Mutational analysis of a minibinder against an archaeal dUTPase

The binder covers a surface of strands and loops on deoxyuridine 5'-triphosphate nucleotidohydrolase (dUTPase) from Archaeoglobales, where aromatic side chains lie among charged residues and accessible backbone groups.

Target sequence: MCVLTSSEIKERIERDGLIRDYIDLDVQLQPNGFDCTLRSIARIRGVGRVDFDNKERKIPEVEEIDFQNWVYLPRGVYRAYINEVIKLSDDLMAIGRPRSSIVRCGANILTAVWDAGYEGRSEVSLVVYNDLGLWLKRNARIMQLIFLRLKSKTNIYSGIYKYENI

Starting binder sequence: SDEDRTDRQLLRAVRQAADLVRDEENGDLELAEAAYDQVQKYGGDTPNGERARALARSLLAYARQR

The target's strands present W70, Y72, W135 and K137, and its loops add I65, D66, Q68, N69, P74, D131 and L132. The 66-residue binder meets them with helix 1, which includes positions 9 to 20, and helix 2, which includes positions 30 to 42. All structures and binding effects described here are computed, not measured.

1. The variant with A to S at position 34 is predicted to bind far more strongly than the starting design. Alanine rests against target W70, and serine keeps that contact while hydrogen bonding to the W70 backbone. Binder Q38 also gains a bond to the backbone of target Y72, although binder R12 and A35 lose their packing on target L132 and W135, respectively. The new bonds plausibly outweigh those losses, and the variant becomes the running best.

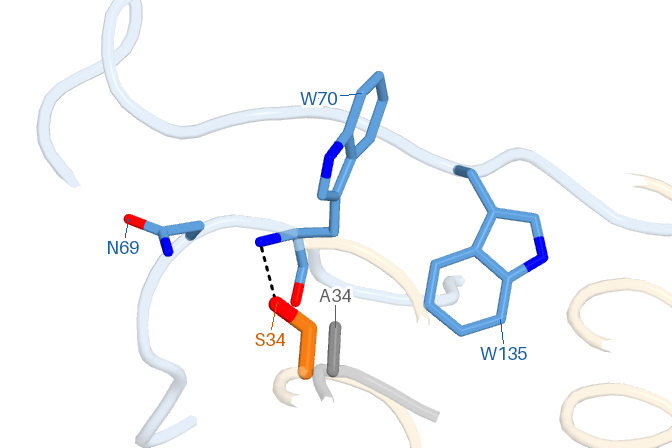
A to S at position 34, with the old side chain gray, the new one orange, and target N69, W70 and W135 blue. Here and below, any dashes link polar atoms that lie close in one sampled model; the text counts only contacts that most of the models share.

2. With D to R at position 37, predicted binding holds. Both residues touch target Q68, and arginine adds a salt bridge to target D66, but binder K41 loses its own bridge and packing there. One ion pair seems simply to replace another, and D37 stays.

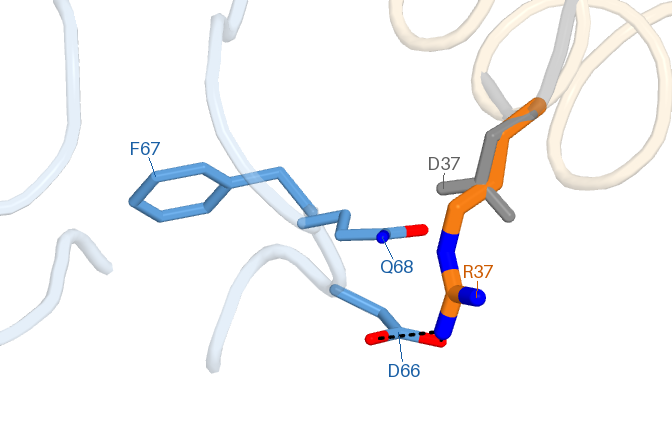
D to R at position 37, beside target D66, F67 and Q68.

3. According to the model, A to G at position 13 likely enhances binding. Alanine lies against target Y72 and W135, whereas glycine hydrogen bonds to W135 through its backbone, and binder A35 regains contact with that tryptophan. Removing the methyl group may let the helix settle more comfortably against the rings. G13 is carried forward.

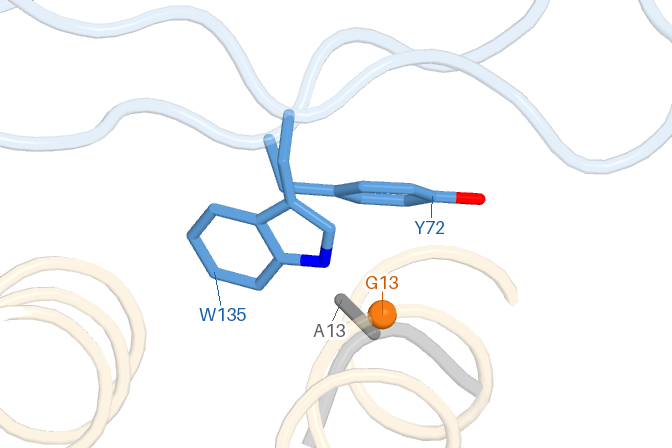
A to G at position 13, facing target Y72 and W135.

4. If D to H at position 37 were introduced, binding would be expected to stay about the same. Histidine retains aspartate's contact with target Q68, reaches target F67 and D66, and hydrogen bonds to the latter, while binder K41 stops packing there. The added contacts bring no evident benefit, and the running best is unchanged.

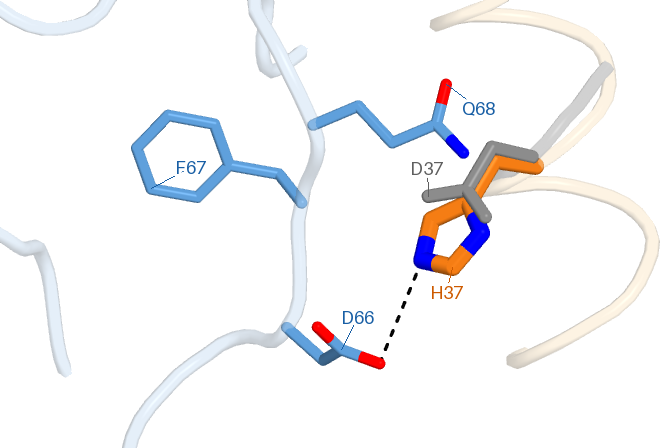
D to H at position 37, beside target D66, F67 and Q68.

5. For Q to T at position 16, modelled binding is stronger than that of the running best. Glutamine at this stage only grazes target L132 and W135, while threonine hydrogen bonds to W135. Binder G13 loses its bond to that residue, and binder R12 recovers its packing against L132. Since one hydrogen bond replaces another, the gain may reflect the fit of a compact, branched side chain. T16 is kept.

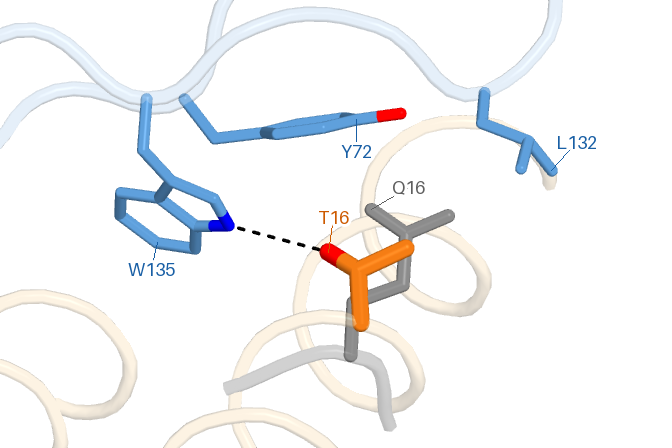
Q to T at position 16, near target Y72, L132 and W135.

6. Computed binding with A to Y at position 35 worsens sharply. Alanine touches target W135, and tyrosine extends to target Y72 as well. Binder L20 gains contact with W135, while binder R12 leaves target L132. The large ring probably disturbs a close fit that a methyl group allows, so A35 remains.

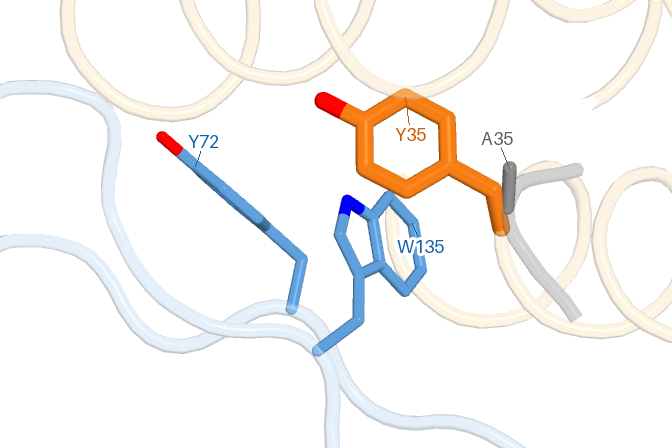
A to Y at position 35, facing target Y72 and W135.

7. The model indicates that A to E at position 35 likely diminishes binding by a wide margin. Glutamate meets target W135 as alanine does, but binder D37 loses contact with target Q68. Taken with the tyrosine result, this suggests limited room, perhaps compounded here by the cost of burying a charge. The mutation is discarded.

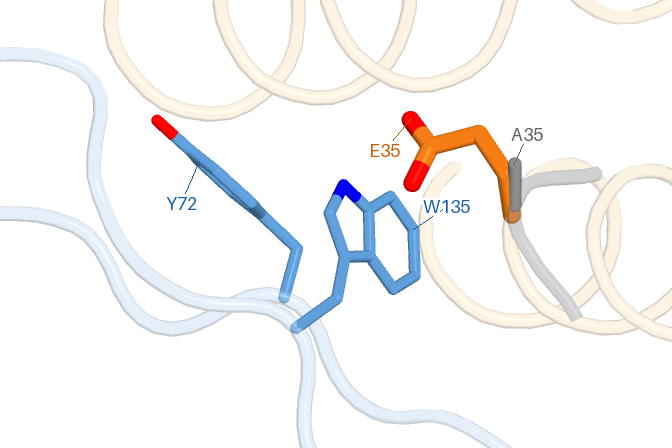
A to E at position 35, facing target Y72 and W135.

8. If G to A at position 13 were made, restoring the starting residue, binding would be expected to suffer. Glycine now only brushes target Y72 and W135, whereas alanine presses on both. Binder R12 gains contact with Y72 but loses its salt bridge to target D131, and binder Q38 shifts its packing from Y72 to target V71. Even a methyl group appears to displace neighbouring interactions, so glycine stays.

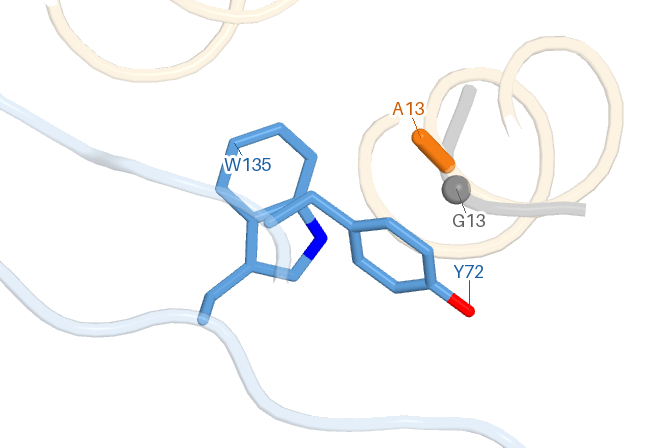
G to A at position 13, facing target Y72 and W135.

9. The variant with L to Y at position 31 has weaker predicted binding than the running best. Both side chains lie against target W70 and W135, so the contacts do not explain the difference. Leucine, which is retained, may suit the two rings better because it is smaller and wholly nonpolar.

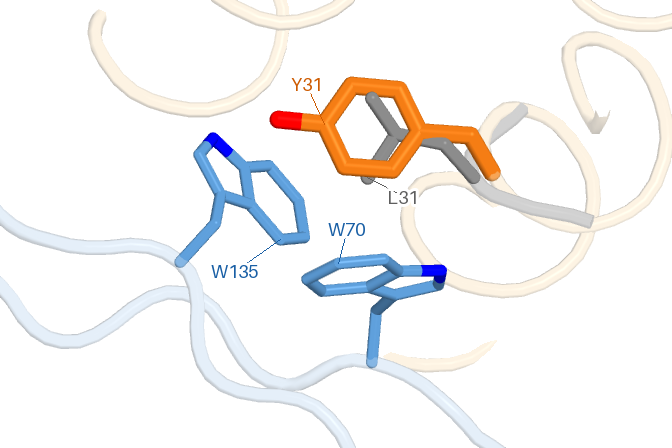
L to Y at position 31, with target W70 and W135.

10. With K to R at position 41, modelled binding holds steady. Lysine both packs against target D66 and forms a salt bridge with it, while arginine keeps only the packing. The bridge seems dispensable, at least while a positive charge remains nearby. The running best keeps K41.

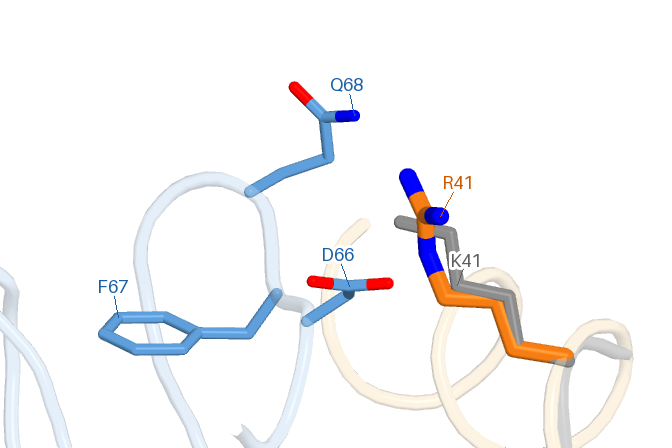
K to R at position 41, beside target D66, F67 and Q68.

11. By the model's account, L to E at position 31 likely weakens binding greatly. Glutamate keeps leucine's contacts with target W70 and W135, but binder E30 loses its hydrogen bond and packing with target N69, and binder D37 parts from target Q68. A carboxylate is presumably costly to strip of water against two tryptophans. Leucine stays.

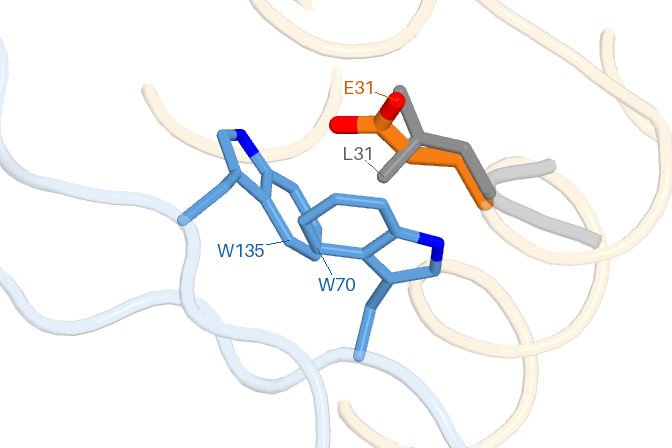
L to E at position 31, with target W70 and W135.

12. Were Q to K at position 38 introduced, predicted binding would be severely compromised. Glutamine lies against target Y72 and hydrogen bonds to its backbone. The lysine variant cannot be placed reliably on the target, so its contacts are unknown. A neutral amide, able to donate and accept hydrogen bonds, may match this strand as a charged amine cannot. Q38 is retained.

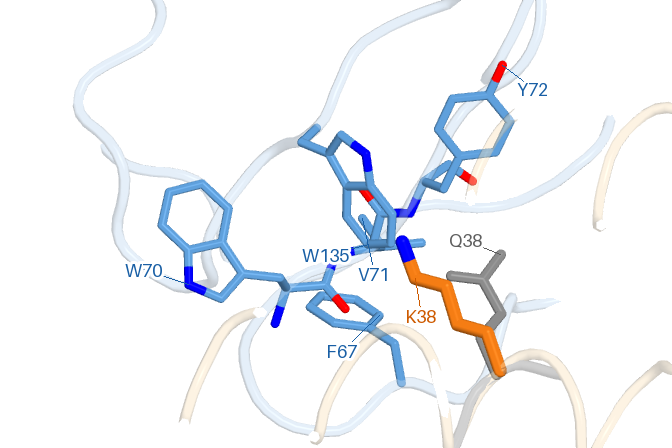
Q to K at position 38, laid onto the earlier design's pose, with target F67, W70, V71, Y72 and W135.

13. For R to L at position 12, computed binding is on par with that of the running best. Leucine gives up arginine's salt bridge and backbone hydrogen bond with target D131 but still touches target L132. Nonpolar packing may compensate for the lost polar contacts. R12 remains in place.

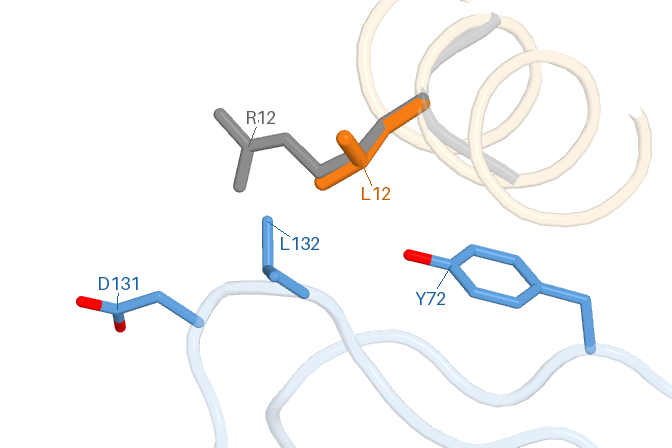
R to L at position 12, near target Y72, D131 and L132.

14. Predicted binding with L to Y at position 20 is essentially unchanged. Leucine only skims target W135, and tyrosine finds no lasting partner on the target. The position appears peripheral, and the mutation is not adopted.

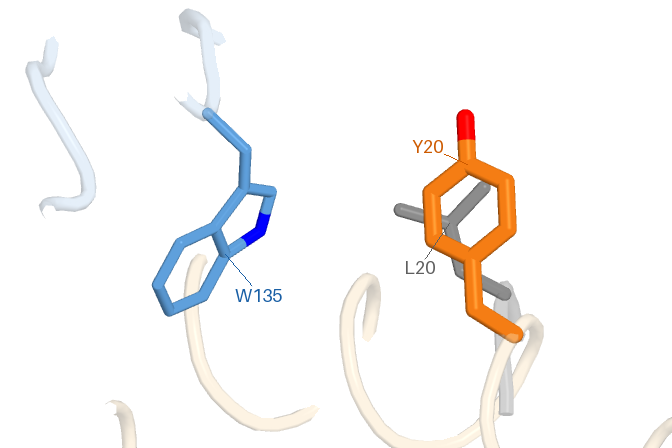
L to Y at position 20, near target W135.

15. The model suggests that Y to N at position 42 likely diminishes binding. Tyrosine covers target I65 and D66 and hydrogen bonds to the D66 backbone. Asparagine scarcely reaches D66, and binder R12 also loses contact with target L132. The shorter side chain probably cannot span the gap to this loop, so Y42 stays.

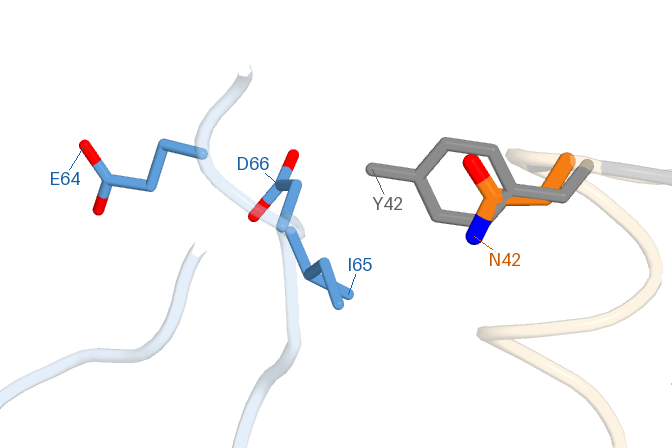
Y to N at position 42, beside target E64, I65 and D66.

16. If T to I at position 16 were made, binding would be expected to change little. Isoleucine trades threonine's hydrogen bond to target W135 for packing against target L132, and the backbone bond from binder G13 to W135 returns. Both side chains branch at the beta carbon, suggesting that shape matters more than the hydroxyl. T16 is retained.

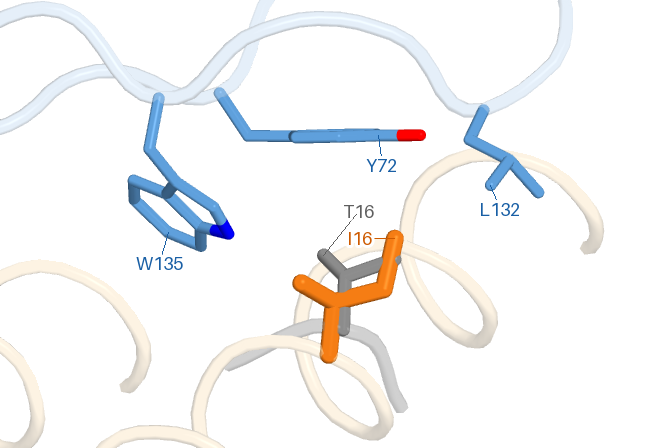
T to I at position 16, near target Y72, L132 and W135.

17. The variant with Y to V at position 42 is predicted to bind more weakly than the running best. Valine makes no persistent target contact, forfeiting tyrosine's packing on target I65 and D66 and its backbone hydrogen bond. As with asparagine, insufficient reach is the likely cause, and the mutation is dropped.

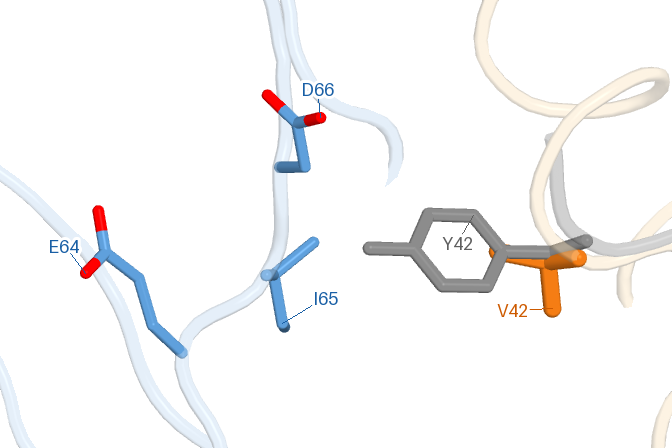
Y to V at position 42, beside target E64, I65 and D66.

The best design overall combines A to S at position 34, A to G at position 13 and Q to T at position 16. It is predicted to bind far better than the starting design, and its interface is modelled with confidence.

Final binder sequence: SDEDRTDRQLLRGVRTAADLVRDEENGDLELAESAYDQVQKYGGDTPNGERARALARSLLAYARQR

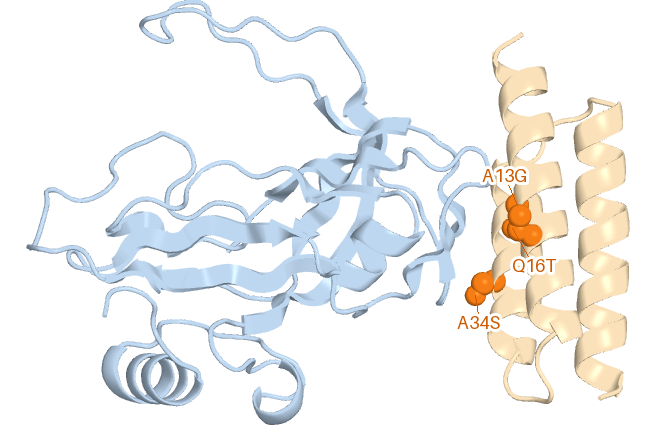
The final complex, with the target pale blue, the binder pale orange and the side chains that differ from the start as orange spheres.

The predictions favor a binder that fits closely around target W70, Y72 and W135 and hydrogen bonds to the nearby backbone. The close fit draws on glycine at position 13, alanine at 35, leucine at 31 and a beta-branched threonine or isoleucine at 16. The backbone bonds come from a small serine at 34, a neutral glutamine at 38 and a long, aromatic tyrosine at 42, reaching target W70, Y72 and D66, respectively. Binder positions 12, 20, 37 and 41 tolerate the mutations tried, while binder Q9, A17 and E30 make contacts whose importance is untested. The predictions disfavor added bulk at 13, tyrosine or glutamate at 31 and 35, lysine at 38 and short side chains at 42.